# Side-chain swaps in a minibinder against a Rap1a domain protein

The target is a Rap1a immunity protein domain-containing protein from Alphaproteobacteria.

Target sequence: MLRCLLSAALLTLASGAASAQTVRLDQYQHPSEPKFKVFNQLYLKGVVDGVIAYSVGQDVKDRSFCIPPKTAMTVEQAEEIMLRYAEKKQLPGTIPIAVPLLGGLKDAFPCTRE

Starting binder sequence: QKSYSLAALYGPGGLANYAMYLIEQAKADGLDEDDKKKIDKMIELAERYVKNGDEDALQELADLAAQ

Predicted complex (target, then binder):
Amino acid sequence: MLRCLLSAALLTLASGAASAQTVRLDQYQHPSEPKFKVFNQLYLKGVVDGVIAYSVGQDVKDRSFCIPPKTAMTVEQAEEIMLRYAEKKQLPGTIPIAVPLLGGLKDAFPCTRE
Amino acid sequence: QKSYSLAALYGPGGLANYAMYLIEQAKADGLDEDDKKKIDKMIELAERYVKNGDEDALQELADLAAQ
Repeated sequence: MLRCLLSAALLTLASGAASAQTVRLDQYQHPSEPKFKVFNQLYLKGVVDGVIAYSVGQDVKDRSFCIPPKTAMTVEQAEEIMLRYAEKKQLPGTIPIAVPLLGGLKDAFPCTRE
Repeated sequence: QKSYSLAALYGPGGLANYAMYLIEQAKADGLDEDDKKKIDKMIELAERYVKNGDEDALQELADLAAQ
């Protein structure tokens, strides 16, 4: 039991130590220097692009949100959607930003679903 | 084609992760002038892509990350 717990903890620490796998809400809001903010925005743009691509591949009835086609969502708009949702839900700073982004997209772009 | 595909396959998110990882490593070890120049160039390219949709800047960023 103790060895299993230590092994699981070590694997978790190794994954978390990279931290470059995901950007957390606190990391997004508090870059170490202002000039590094653009890398958080680049990460957010990549998440948005991936989420849009995934959504386009789903049947409309299965989608959690429906971004209109040919929408030129700016990074600033996605950031506002994400941060507004995170504040509204009082999400902890340790949450990956994809979570408040998805929640915010669901609120901002509801689908016409039964 | 091949150089585009490898870096572009991970997209903006993967490149952002690489940039943030490099910054954290440089801060832990101290920033030398070569690290500062690379990071400054990555910032410039990322801003062109994020603000203007400059796909050539994204490719240049990927090429820089592959060095």

Every structure and outcome here comes from prediction, and none from measurement.

1. The first variant swaps two binder residues, I23W in helix 2 and Y49W in helix 3, and scores far below the starting design. Originally, I23 rests against the target's F36 and F39, while Y49 lies against its L42 and K45. With both tryptophans present, the binder cannot be placed reliably. The double rings may be too bulky, but either swap could be responsible. The starting design remains the running best.

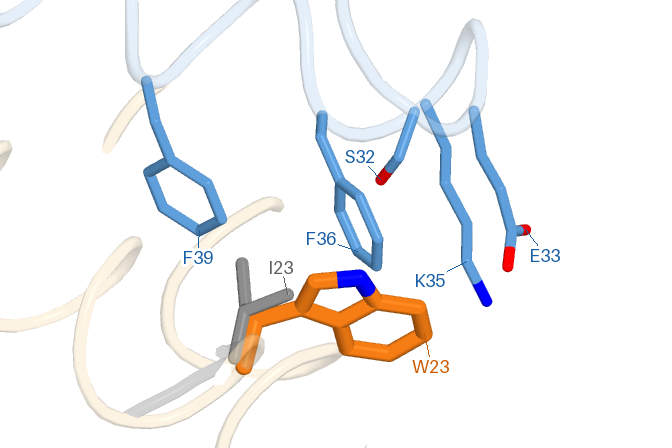
I23W is overlaid on the earlier pose near target F36 and F39, with the old side chain gray, the new one orange and target residues blue. Here and below, any dashes link polar atoms that lie close in one sampled model; the discussion ignores those that don't recur across predictions.

2. With P12S and A16V, both in helix 2, the design scores below the running best. The binder's P12 sits against target L42 and G46, whereas serine only grazes that area. A16 touches target L42 and Y43, but valine keeps only Y43. The binder also moves, bringing its L15 onto target L42 and taking its N17 off target Y43. Serine offers less nonpolar surface than proline, and valine suits a helix less well than alanine, so both could contribute.

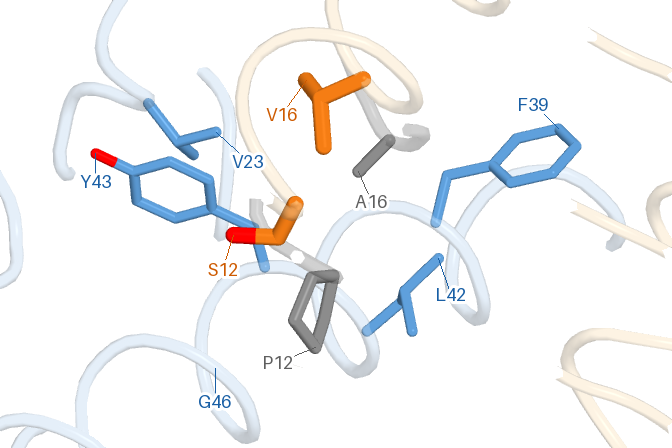
P12S and A16V are shown beside target L42, Y43 and G46.

3. Combining A19D in helix 2 with M42S in helix 3 gives a score far below the running best. Both binder positions touch target F39 before and after, so the contacts alone do not explain the drop. Chemistry suggests a reason: aspartate puts a charge against a nonpolar ring, and serine covers much less of that ring than methionine can.

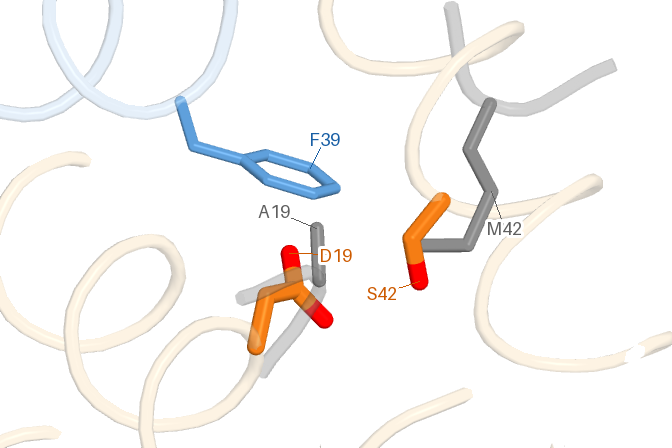
A19D and M42S are shown with target F39.

4. Next come A16I and I23K in helix 2, which score far below the running best. The original alanine meets target L42 and Y43, and the original isoleucine meets target F36 and F39. The variant has no dependable placement, so its contacts are unknown. Crowding at position 16 is plausible, as is the cost of bringing a charged lysine against two phenylalanines.

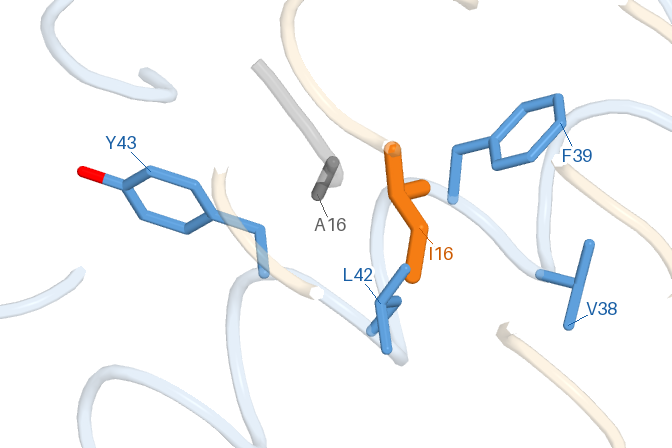
A16I is overlaid on the earlier pose near target F39, L42 and Y43.

5. The variant with P12I in helix 2 and K38L in helix 3 scores far below the running best. Isoleucine keeps proline's target partners, L42 and G46. The binder's K38 has no lasting contact, while its replacement reaches target L2, and the binder settles differently. These contacts give no clear cause, but they show that an added hydrophobic contact need not improve a design.

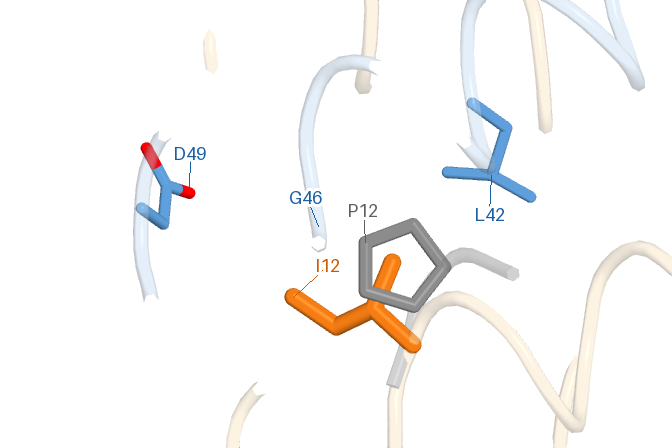
P12I is shown beside target L42, G46 and D49.

6. Two swaps in helix 3, E47V and Y49F, score below the running best. Valine still meets target V38, and phenylalanine still meets target L42 and K45. The binder repositions, and its K51 gains a salt bridge to target E76. Both swaps remove polar groups, which may be useful where the interface meets water, though the contacts leave the decline unexplained.

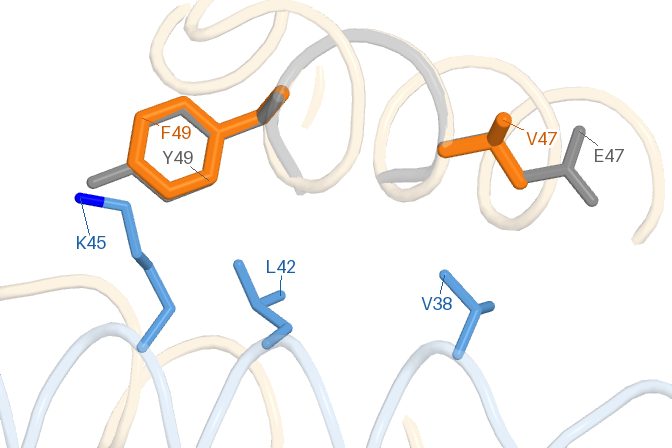
Y49F and E47V appear with target V38, L42 and K45.

7. Pairing I23K in helix 2 with I43Y in helix 3 puts the score far below the running best. Both isoleucines lie against target F36 and F39, and I43 also touches target K35. No trustworthy arrangement emerges for the variant. This aromatic patch probably prefers compact hydrocarbon side chains to a charge or a large ring, although neither swap is tested alone.

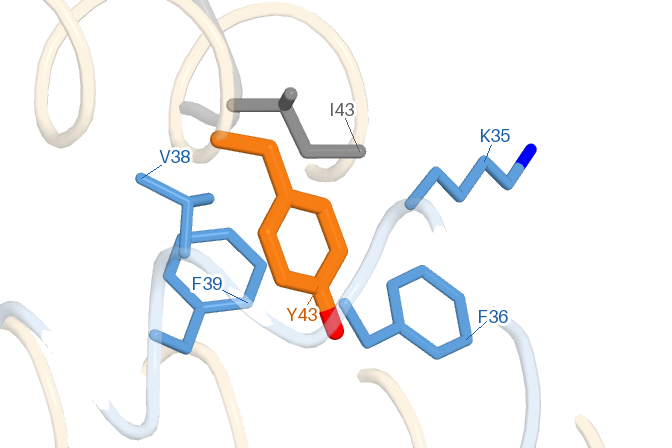
I43Y is overlaid on the earlier pose near target K35, F36, V38 and F39.

8. G13L in helix 2 and A46W in helix 3 together score far below the running best. The binder's G13 only skims target L42, Y43 and G46, while its A46 tucks against target V38 and F39. After the swaps, the prediction cannot settle on a binding position. Tryptophan may simply overfill a space suited to alanine's single methyl group.

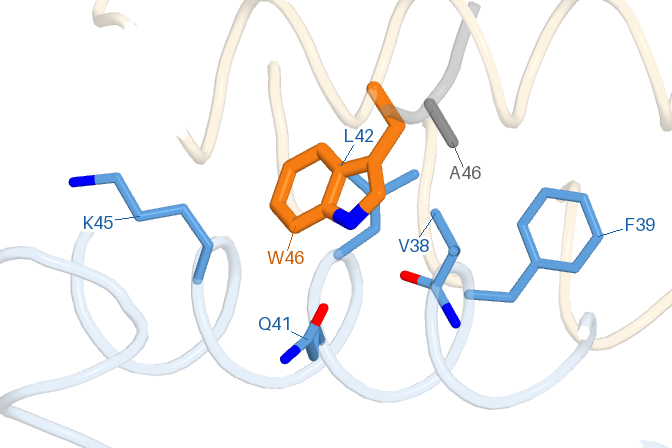
A46W is shown among target V38, F39, Q41 and L42.

9. G13P and N17L, both in helix 2, score far above the running best. Where glycine makes only glancing contact, proline rests against target Y43, G46 and V47. Leucine keeps asparagine's contact with target Y43 and extends to Q21 and T22 in a target loop. The binder's K27 also comes against target E33. Both swaps add nonpolar surface around the tyrosine, and proline may also steady the backbone early in the helix, where it is better tolerated than in the middle. The credit belongs to the pair, and both are carried forward in the new running best.

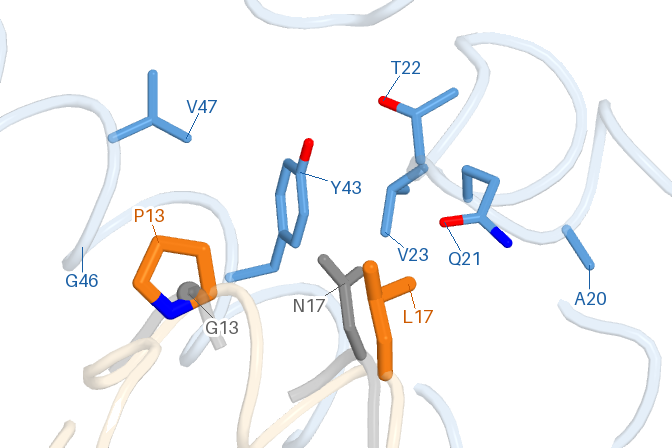
N17L and G13P are shown with target Q21, T22, Y43, G46 and V47.

10. On this new background, P13A and A46W score far below the running best. They replace the proline ring that meets target Y43, G46 and V47, and the methyl group that meets target V38 and F39. The binder's position becomes uncertain. A46W has now fared this way with two different partners, which strengthens the suspicion of crowding, though losing the proline may also matter.

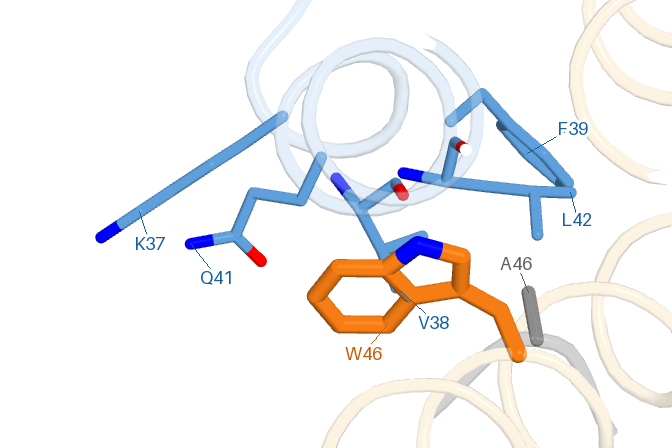
A46W is overlaid on the earlier pose near target V38, F39 and L42.

11. Introducing P12W in helix 2 and L61W in helix 4 leaves the score far below the running best. Beforehand, P12 lies against target L42 and G46, and L61 just brushes that same leucine. Afterwards, no reliable complex is predicted. A target glycine allows a neighboring helix to approach closely, so tryptophan at binder position 12 may lack room. The other tryptophan could disturb the binder's own fold.

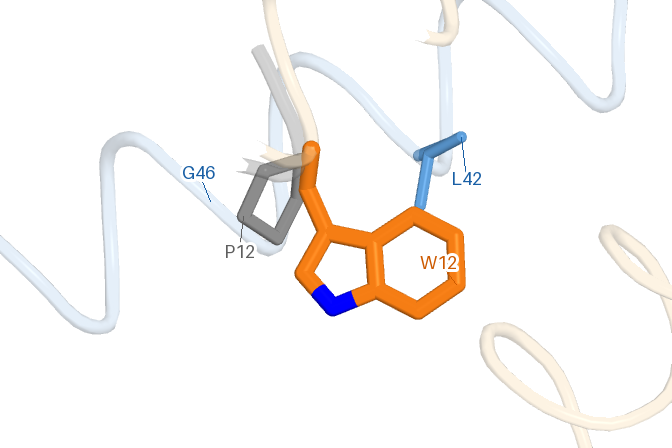
P12W is overlaid on the earlier pose beside target L42 and G46.

12. The variant carrying K27E and D29N, late in helix 2, scores above the running best. The binder's K27 forms a salt bridge with target E33. Glutamate pairs with target K35 instead, although it remains near the negative charge of E33. Position 29 makes no persistent target contact in either form. The new pairing may outweigh the repulsion, or removing the nearby aspartate's charge may help the binder accommodate glutamate. Both swaps join the running best.

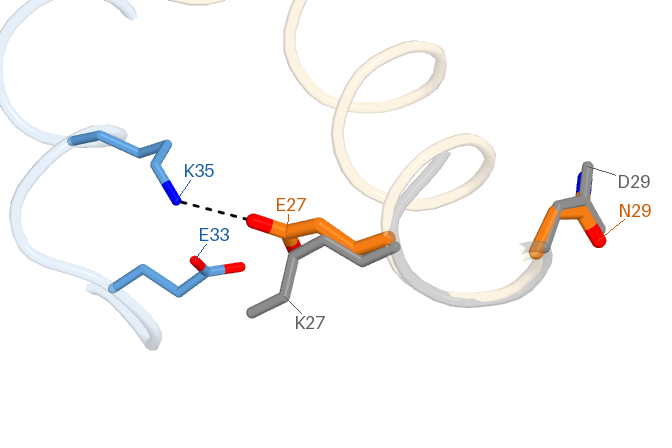
K27E and D29N are shown with target E33 and K35.

13. With E27R in helix 2 and E47D in helix 3, the score falls below the running best. Arginine gives up the salt bridge to target K35 and forms one with target E33, as lysine did. The shorter aspartate almost loses glutamate's contact with target V38. The result fits a preference for pairing with K35, but the reduced reach at position 47 could equally account for it.

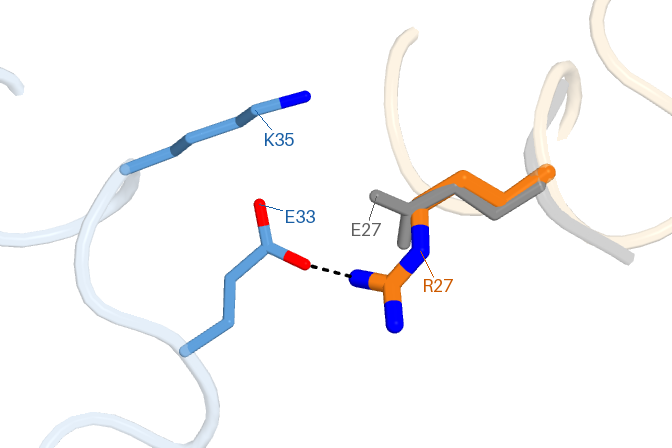
E27R appears with target E33 and K35.

14. P12L in helix 2 and A46F in helix 3 score far below the running best. The original proline touches target L42 and G46, and the alanine touches target V38 and F39, but the variant cannot be positioned with any certainty. Every variant with an aromatic residue at binder position 46 has now behaved this way. A hydrophobic surface apparently does not guarantee room for a larger hydrophobic partner.

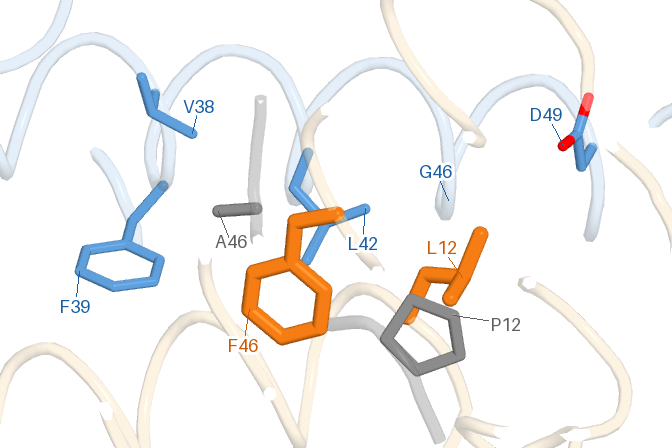
A46F and P12L are shown with target V38, F39, L42 and G46.

15. The helix 2 swaps L17F and Y21D score below the running best, in which L17 spans target A20, Q21, T22 and Y43. Phenylalanine retains only Q21. Binder position 21 has no regular target partner as either tyrosine or aspartate. A flat, rigid ring probably fits between the target's loop and helix less well than leucine, although aspartate could also destabilize the binder's helix.

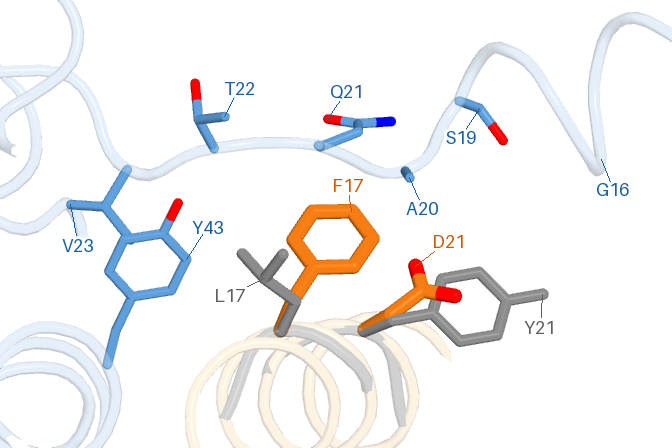
L17F and Y21D are shown near target A20, Q21, T22 and Y43.

16. E24D in helix 2 and E47R in helix 3 score about level with the running best. Aspartate preserves glutamate's contact with target F36, while lying near the similarly charged target E33. Arginine makes only faint contact with target V38, which glutamate rests against. These positions seem fairly tolerant, unless opposing effects cancel, and neither swap is kept.

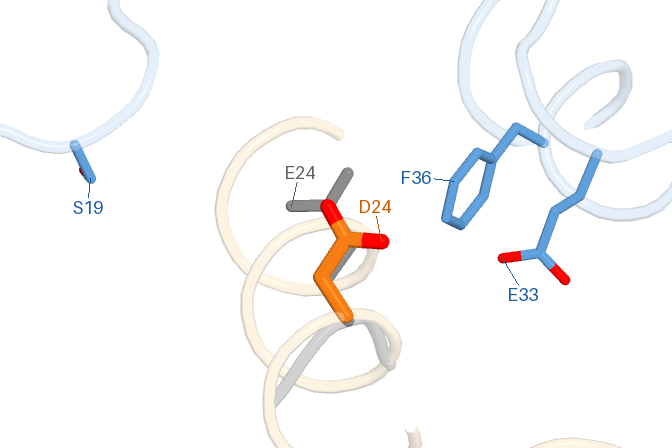
E24D is shown with target S19, E33 and F36.

The overall best is variant 12, which carries G13P, N17L, K27E and D29N. It scores far above the starting design, and its interface is predicted with confidence.

Final binder sequence: QKSYSLAALYGPPGLALYAMYLIEQAEANGLDEDDKKKIDKMIELAERYVKNGDEDALQELADLAAQ

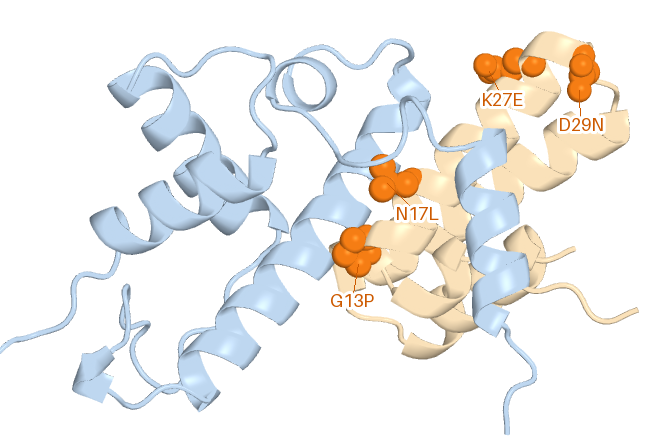
The final complex has the target in pale blue and the binder in pale orange, with side chains that differ from the start as orange spheres.

The predictions favor a binder whose helices 2 and 3 fit closely over the target's largely nonpolar surface from F36 to G46. Around target L42, Y43 and G46, they favor compact residues: binder P12, P13 and A16. Alongside these, leucine at binder position 17 connects target Y43 with the loop from A20 to T22. Target F36 and F39 are covered by nonpolar side chains, with binder A19, M20, I23, I43 and A46 sharing the work. Binder Y49 and V50 extend the interface over target L42 and its neighbors.

Among the charged positions, the predictions favor glutamate at binder position 27, within reach of target K35 and accompanied by binder N29. Binder E24 and E47 lie against target F36 and V38, respectively, and appear less exacting.

The swaps all come in pairs, so lessons about single positions remain inferences. With that limit, the predictions argue against aromatic bulk at binder position 46, replacing P12, enlarging A16 or L17, and putting charges or larger rings at the positions facing target F39.